A tyrosine just before the end of the target chain marked the binding site on a DUF1289 domain-containing protein. It lay in a loop, while helices and other loops supplied further aromatic, aliphatic and polar side chains. The binder was a nanobody (VHH).

Target sequence: MSVLSPCISVCLHDPATDYCYGCGRTRAEIQTWKSPQTDQEWKTKNLEEIKARLSGFQHEAFERSYAYKKKHGVSPIKELKLKGEYK

Starting binder sequence: QVQLQESGGGLVQAGGSLRLSCAASGGFFFLLTLAWFRQAPGKAREFAAGIGWFFGRTDYEDSVKGRFTISRDNAKNTMYLQMNSLKPEDTAVYYCAATYYLKYDGEWHEEDFKYWGKGTQVTVSS

The predicted pose of the binder on its target:
């Protein structure tokens, strides 16, 4: 079973670390996730790494958004963007 | 659609405390930027306190700093305002407000907030 992408549609990166404020991945890690050659063990390890980069409300927002995405197929932010409710 | 309902207002003597609650339903509470605005009699509604999710910041209007504490409980879809050392000048209708707008500069404009409660009266007597 493939590991679900941790993207939660925030699309903003900390300029000092390159970590996405939503999912914690760097731009390079995002490209690695997109490669069909990337194995599921690497993806599972990366998921643990990115959770450690998030704190406070960002960590909670990721956990809730990822659980929602597993159940519904889209992140909450993506759903709001599709409805025109997110700025 | 997000719906908001305030509670916890009332009459209190100067120096006393109140805790306001704002219960939310609908939408994704954990992604909301939340604020309390207040309107004193005969005055425009003004920002009192705000709390974001994106950077986890809290901000306060200068006259309430150190006396008011905003917080949120995402498990209960509820925002709170703990108001201590209350003064007669704090007398106002208090409104909870919410938006999905990610504003992380220092200004909290009423027009950025899409969702509003009906307000709860706080009266501080001398």
């Amino acid at each position: 079973m493939s590991v679900l992408s941790p993207c939660i549609s925030v699309c903003l990166h900390d300029p000092a670390t390159d970590y996405c404020y939503g999912c914690g991945r760097t731009r390079a890690e995002i490209q690695t996730w997109k490669s069909p050659q990337t194995d599921q063990e690497w993806k599972t390890k990366n998921l643990e790494e990115i959770k450690a980069r998030l704190s406070g409300f960002q960590h909670e927002a990721f956990e809730r958004s990822y659980a929602y995405k597993k159940k519904h197929g889209v992140s909450p932010i993506k759903e709001l963007k599709l409805k025109g409710e997110y700025k | 659609q997000v719906q908001l309902q305030e509670s916890g207002g009332g009459l209190v003597q100067a120096g006393g405390s109140l805790r306001l609650s704002c219960a939310a339903s609908g939408g994704f509470f954990f992604l909301l930027t939340l604020a309390w605005f207040r309107q004193a009699p005969g005055k425009a509604r003004e920002f009192a306190a705000g709390i974001g999710w994106f950077f986890g910041r809290t901000d306060y209007e200068d006259s309430v700093k150190g006396r008011f504490t905003i917080s949120r409980d995402n498990a209960k879809n509820t925002m709170y305002l703990q108001m201590n050392s209350l003064k007669p000048e704090d007398t106002a209708v208090y409104y909870c407000a919410a938006t999905y707008y990610l504003k992380y500069d220092g200004e909290w404009h009423e027009e950025d907030f899409k969702y509003w409660g009906k307000g709860t009266q706080v009266t501080v007597s001398s």

All structures and binding outcomes here were computed, not measured. Residues are numbered sequentially along each chain, not by an antibody scheme. Each mutant was compared with the parent sequence, meaning the best design up to that point.

## Mutant 1: position 55

Carrying F to S at position 55, in CDR2, the binder was predicted to bind more strongly than the parent sequence. The phenylalanine had rested against target Y21, whereas serine only grazed target Q58. Binder F54 also lost its packing against target V10, as did binder L102 against target Y86. These losses did not explain the gain, but S55 was carried forward.

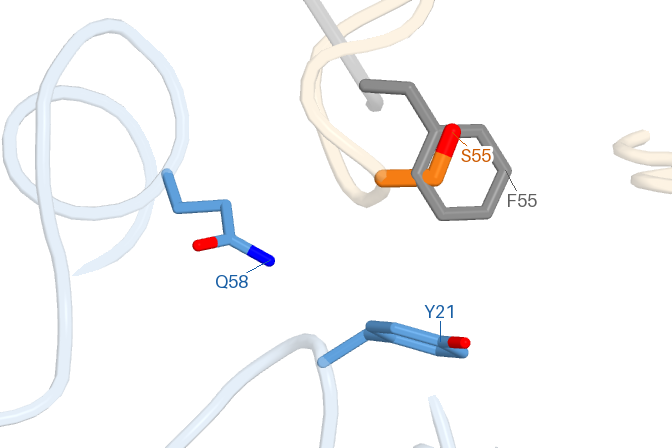
F to S at position 55, with the old side chain in gray, the new one in orange, and target Y21 and Q58 in blue. In every panel, a dashed line is a polar contact in that particular model; the text goes by what most predictions agree on, which may be fewer bonds.

## Mutant 2: position 28

The modeled interaction of the mutant with F to I at position 28 lost much of its strength. This CDR1 phenylalanine had spanned target Y68, P76 and L80. Isoleucine kept the proline and leucine but missed Y68, suggesting that hydrophobicity was insufficient without the reach of an aromatic ring. F28 stayed.

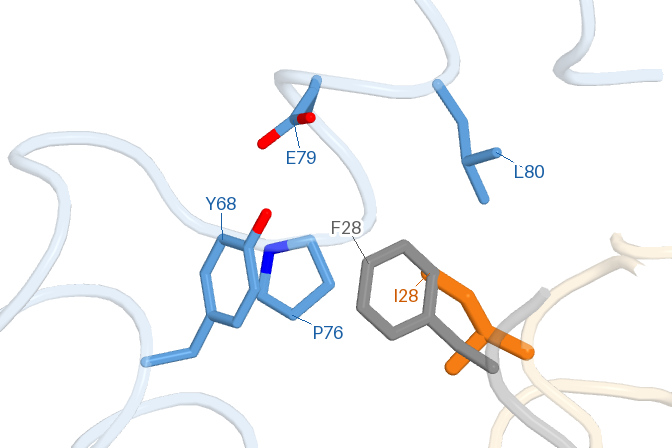
F to I at position 28, beside target Y68, P76, E79 and L80.

## Mutant 3: position 100

Predicted affinity after Y to T at position 100, in CDR3, was reduced. Tyrosine had lain against target L80 and Y86. Threonine kept Y86 and hydrogen-bonded to the backbone of target E85, but lost L80. The new bond apparently could not replace the broad ring surface, and Y100 was retained.

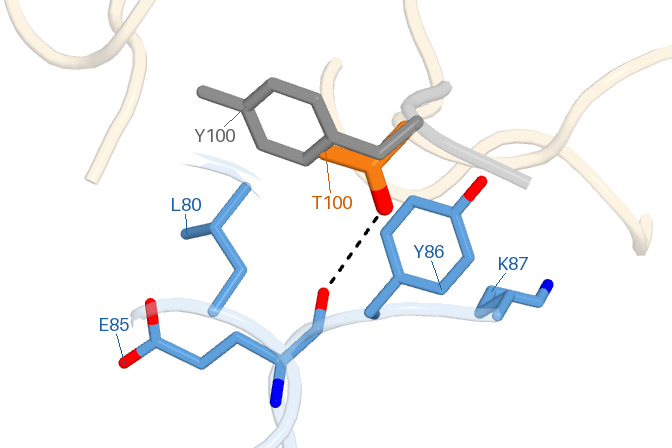
Y to T at position 100, beside target L80, E85, Y86 and K87.

## Mutant 4: positions 52 and 102

When G to A at position 52 and L to R at position 102 were modeled, the stability of the complex was essentially unaffected. In CDR2, alanine brushed target F57 as lightly as glycine had. In CDR3, arginine gave up the leucine's faint contact with target Y86, which binder Y101 now met. Neither replaced residue seemed to have contributed much, and neither substitution was kept.

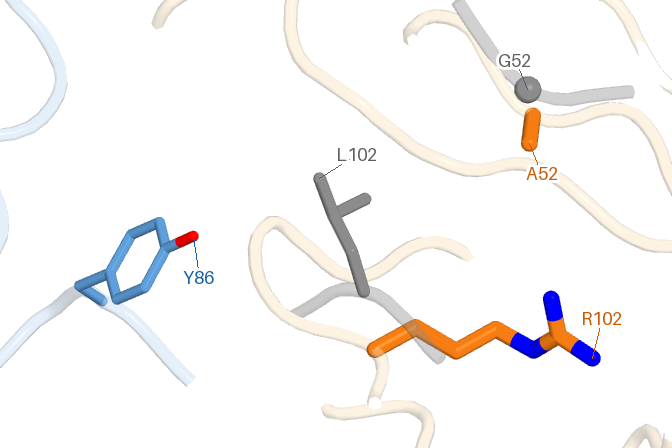
G to A at position 52 and L to R at position 102, with target Y86.

## Mutant 5: position 100

Computationally, the binder carrying Y to V at position 100 bound less favorably than the parent sequence. Valine still touched target L80 and Y86, so the same partners did not guarantee the same result. Its small, branched side chain probably covered them less fully, and tyrosine remained.

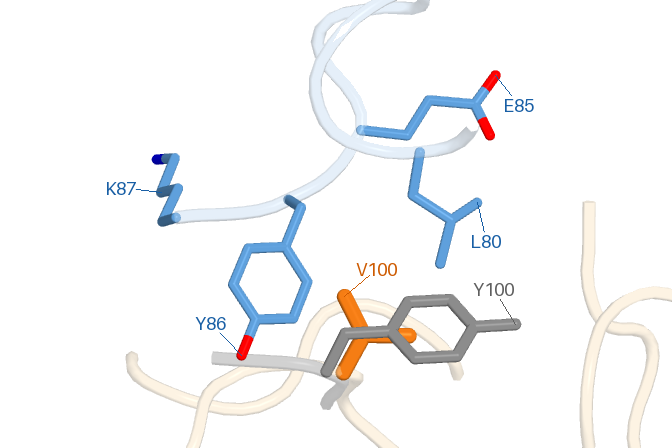
Y to V at position 100, near target L80 and Y86.

## Mutant 6: positions 53 and 54

With W to D at position 53 and F to Y at position 54, the binder's predicted hold loosened greatly. W53 had contacted target V10, A61 and I77, F54 had met target Y21, and both had made backbone hydrogen bonds with target Q58. Neither new residue kept a stable contact, and the binder shifted on the target. A charged aspartate plausibly suited this nonpolar patch poorly, although the two effects could not be separated. Both substitutions were discarded.

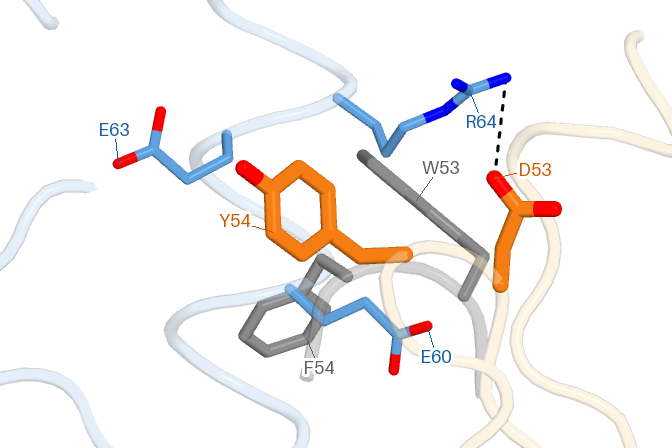
W to D at position 53 and F to Y at position 54, with the old binder overlaid on the new pose near target E60, E63 and R64.

## Mutant 7: position 100

Carrying Y to H at position 100, the nanobody was expected to be a weaker binder than the parent sequence. Histidine preserved the contacts with target L80 and Y86, but its smaller, more polar ring may have matched them less well. It was not adopted.

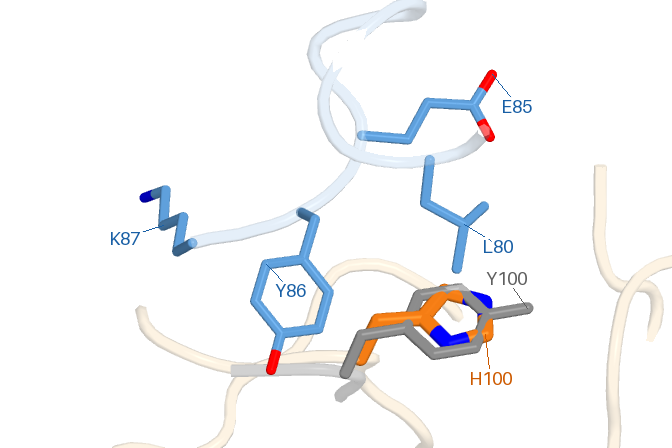
Y to H at position 100, near target L80 and Y86.

## Mutant 8: positions 52 and 100

The computed interaction of the mutant with G to R at position 52 and Y to R at position 100 lost a great deal of strength. R52 lacked the glycine's marginal contact with target F57. R100 still lay along target L80 and Y86 and made a backbone hydrogen bond to the latter. The contacts did not account for so large a decline, though added bulk or charge might have. The pair was dropped.

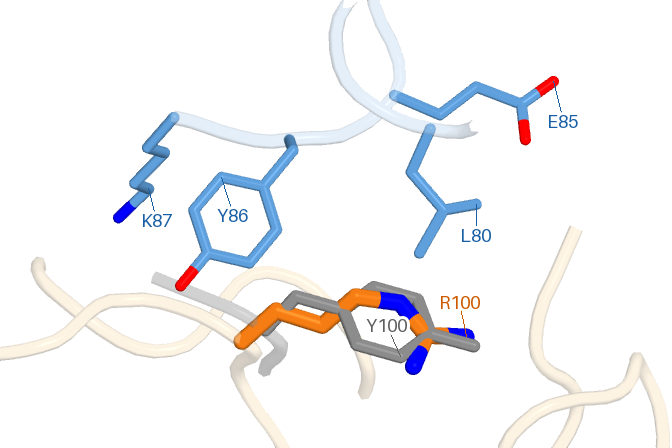
Y to R at position 100, beside target L80, E85, Y86 and K87.

## Mutant 9: position 53

After W to A at position 53, predicted affinity fell. Alanine only skimmed target F57, giving up the tryptophan's contacts with target V10, A61 and I77 and its backbone bond with Q58. Binder F54 left target Y21 and took over V10, A61 and the backbone-to-backbone bond with Q58, perhaps cushioning the loss. W53 stayed.

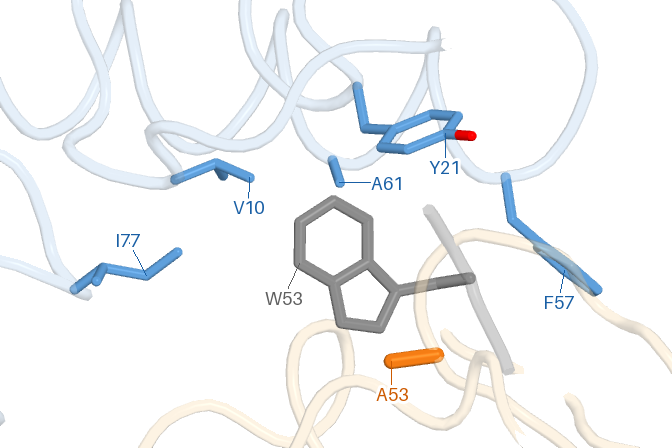
W to A at position 53, among target V10, Y21, F57, A61 and I77.

## Mutant 10: positions 54 and 101

When F to L at position 54 and Y to E at position 101 were modeled, the complex was stabilized. Leucine preserved the contact with target Y21 and the backbone hydrogen bond to target Q58, so neither required a ring. Position 101 exchanged target K87 for Y86, and binder Y115 gained a hydrogen bond to the backbone of target E85. Neither substitution could be credited alone, and both entered the parent sequence.

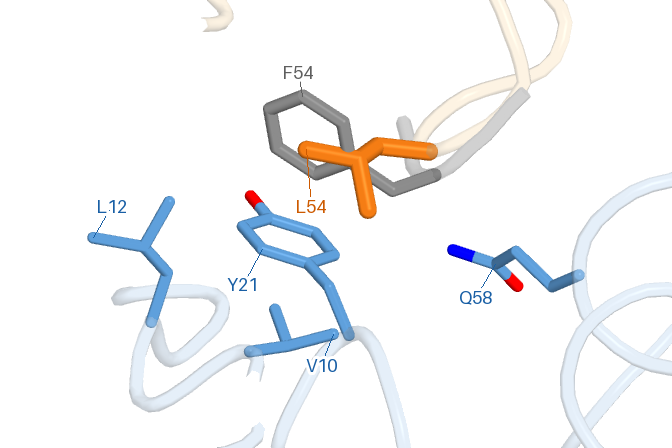
F to L at position 54, beside target V10, L12, Y21 and Q58.

## Mutant 11: positions 30 and 104

Computationally, the binder carrying F to Y at position 30 and Y to T at position 104 bound more favorably than the parent sequence. In CDR1, Y30 kept the phenylalanine's contacts with target A61 and R64. In CDR3, T104 reached target Y21, whereas the tyrosine had lacked a consistent partner. Binder W53 added packing against target Q58, while binder E101 lost target Y86. The new contacts may have helped, but the substitutions were tested only together. Both were carried forward.

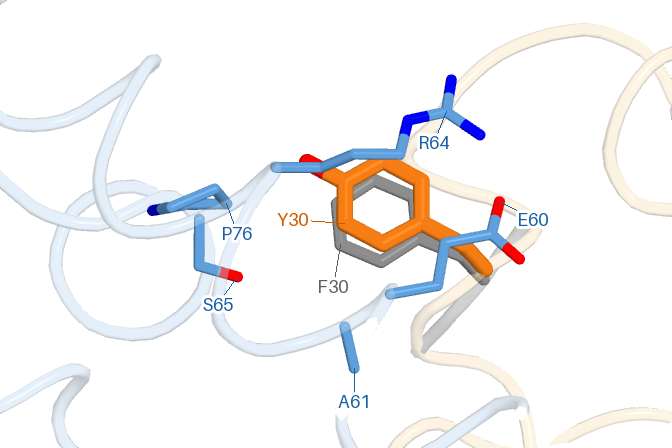
F to Y at position 30, near target A61 and R64.

## Mutant 12: positions 54 and 56

With L to Q at position 54 and G to V at position 56, the binder's predicted hold was about unchanged. Glutamine still met target Y21 and replaced packing against target Q58 with a backbone hydrogen bond. Valine lost the glycine's slight touch on target F57. Elsewhere, binder E101 gained target Y86 and K87, while binder W53 lost F57 and binder T99 and Y100 lost hydrogen bonds to the target's tail. These changes may have canceled out, and the parent sequence stood.

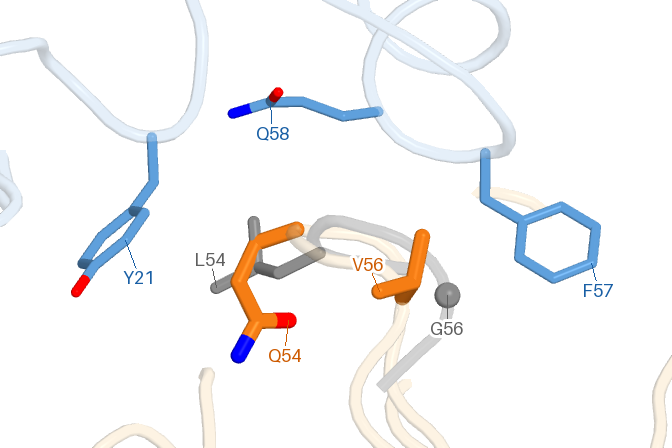
L to Q at position 54 and G to V at position 56, with target Y21, F57 and Q58.

## Mutant 13: positions 31 and 54

Carrying L to R at position 31 and L to G at position 54, the nanobody was predicted to be a far weaker binder. L31, in CDR1, had nestled against target P76 and I77, and L54 against target Y21 and Q58. The mutant could not be placed reliably, so its contacts were unknown. Putting charge on a nonpolar patch and removing a side chain were both plausible causes. Neither substitution was kept.

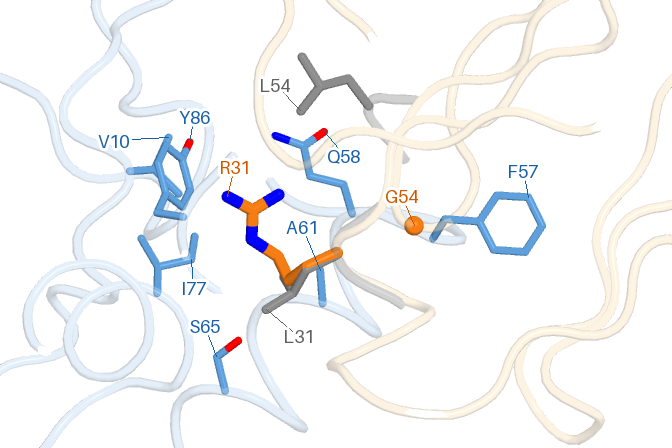
L to R at position 31 and L to G at position 54, overlaid on the earlier pose near target V10, Q58, A61 and I77.

## Mutant 14: positions 31 and 104

The modeled interaction of the mutant with L to F at position 31 and T to K at position 104 weakened sharply. Phenylalanine kept target P76 and I77 and added I8, A61 and S65, while lysine lost target Y21. Binder L54 gained a backbone hydrogen bond to target Q58, but binder W53 lost both F57 and Q58. The larger ring may have crowded the tryptophan, although the lysine could also have been responsible. L31 and T104 remained.

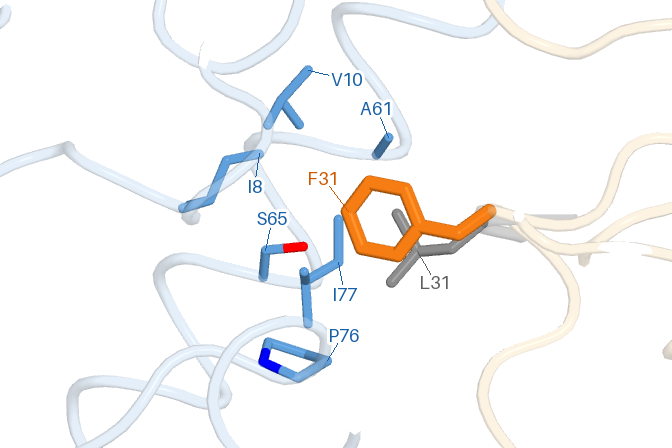
L to F at position 31, among target I8, A61, S65, P76 and I77.

## Mutant 15: positions 56 and 100

Predicted affinity after G to A at position 56 and Y to M at position 100 was reduced. Alanine lost the glycine's faint contact with target F57, while methionine reproduced the tyrosine's packing against target L80, Y86 and K87 and its backbone bonds. Binder L54 and L102 gained contacts, but W53 lost its packing against target Q58 and Y115 its bond to target E85. The decline resembled earlier replacements of Y100, though methionine was not tested alone. Both substitutions were set aside.

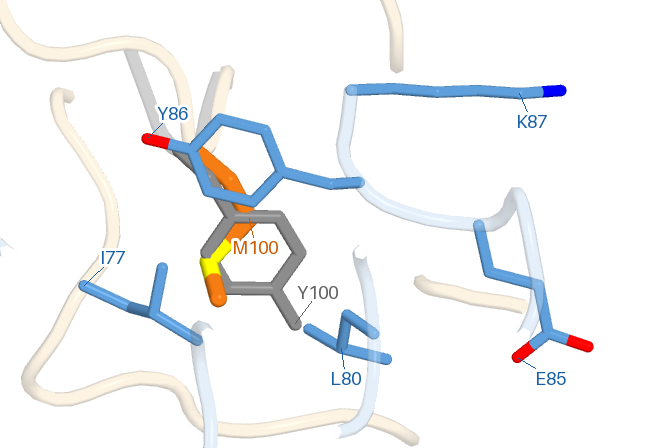
Y to M at position 100, beside target L80, E85, Y86 and K87.

## Mutant 16: position 53

When W to A at position 53 was modeled in the updated parent sequence, the complex was greatly destabilized. Tryptophan had engaged target V10, F57, Q58 and A61, whereas alanine only grazed F57. Binder L54 picked up V10 and the backbone bond with Q58, and binder T104 lost target Y21. The penalty exceeded that in mutant 9, perhaps because leucine filled the vacancy less well than phenylalanine had. W53 was retained.

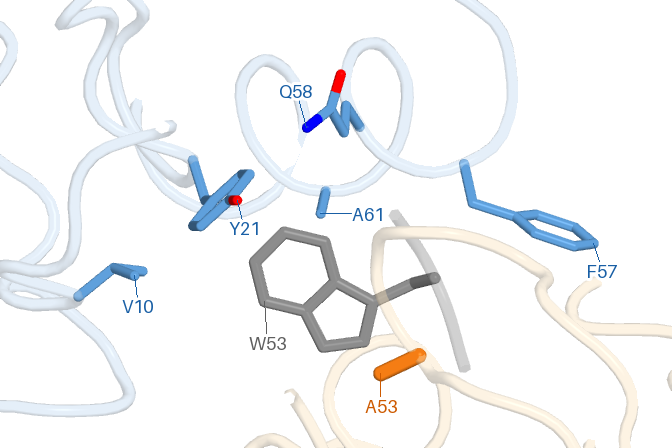
W to A at position 53, among target V10, Y21, F57, Q58 and A61.

## The resulting design

The best design was mutant 11, predicted to bind far better than the starting nanobody. It combined F to Y at position 30, F to L at position 54, F to S at position 55, Y to E at position 101 and Y to T at position 104.

Final binder sequence: QVQLQESGGGLVQAGGSLRLSCAASGGFFYLLTLAWFRQAPGKAREFAAGIGWLSGRTDYEDSVKGRFTISRDNAKNTMYLQMNSLKPEDTAVYYCAATYELKTDGEWHEEDFKYWGKGTQVTVSS

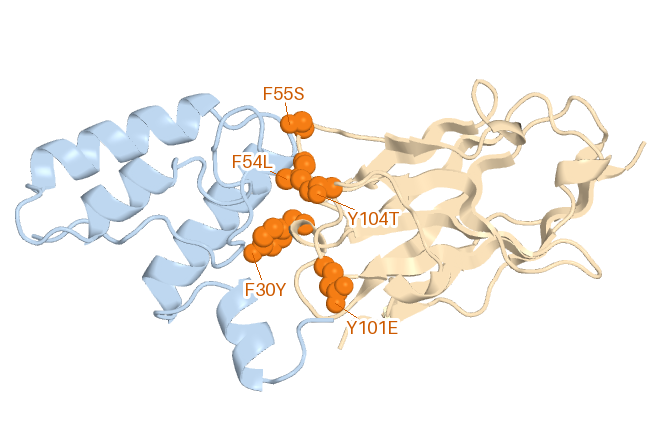
The whole final complex, with the target in pale blue, the binder in pale orange and the side chains that differ from the start as orange spheres.

The predictions favored large aromatic residues at three binder positions: F28 against target Y68, P76 and L80; W53 against target V10, F57, Q58 and A61; and Y100 against target L80, Y86 and K87. Around them, binder L31 covered target P76 and I77, Y30 met target A61 and R64, and L54, L102 and T104 gathered at target Y21. Hydrogen bonds ran from CDR3 to the backbone of the target's tail, and from framework N74 to target E60.

Aromatic bulk was not favored everywhere. Serine was preferred at position 55 and, within paired substitutions, leucine or glutamine served at 54 and threonine at 104. The predictions argued against shrinking or replacing F28, W53 or Y100 and, less certainly because the substitutions came in pairs, against charge or extra bulk at 31, arginine at 52, glycine at 54 and lysine at 104.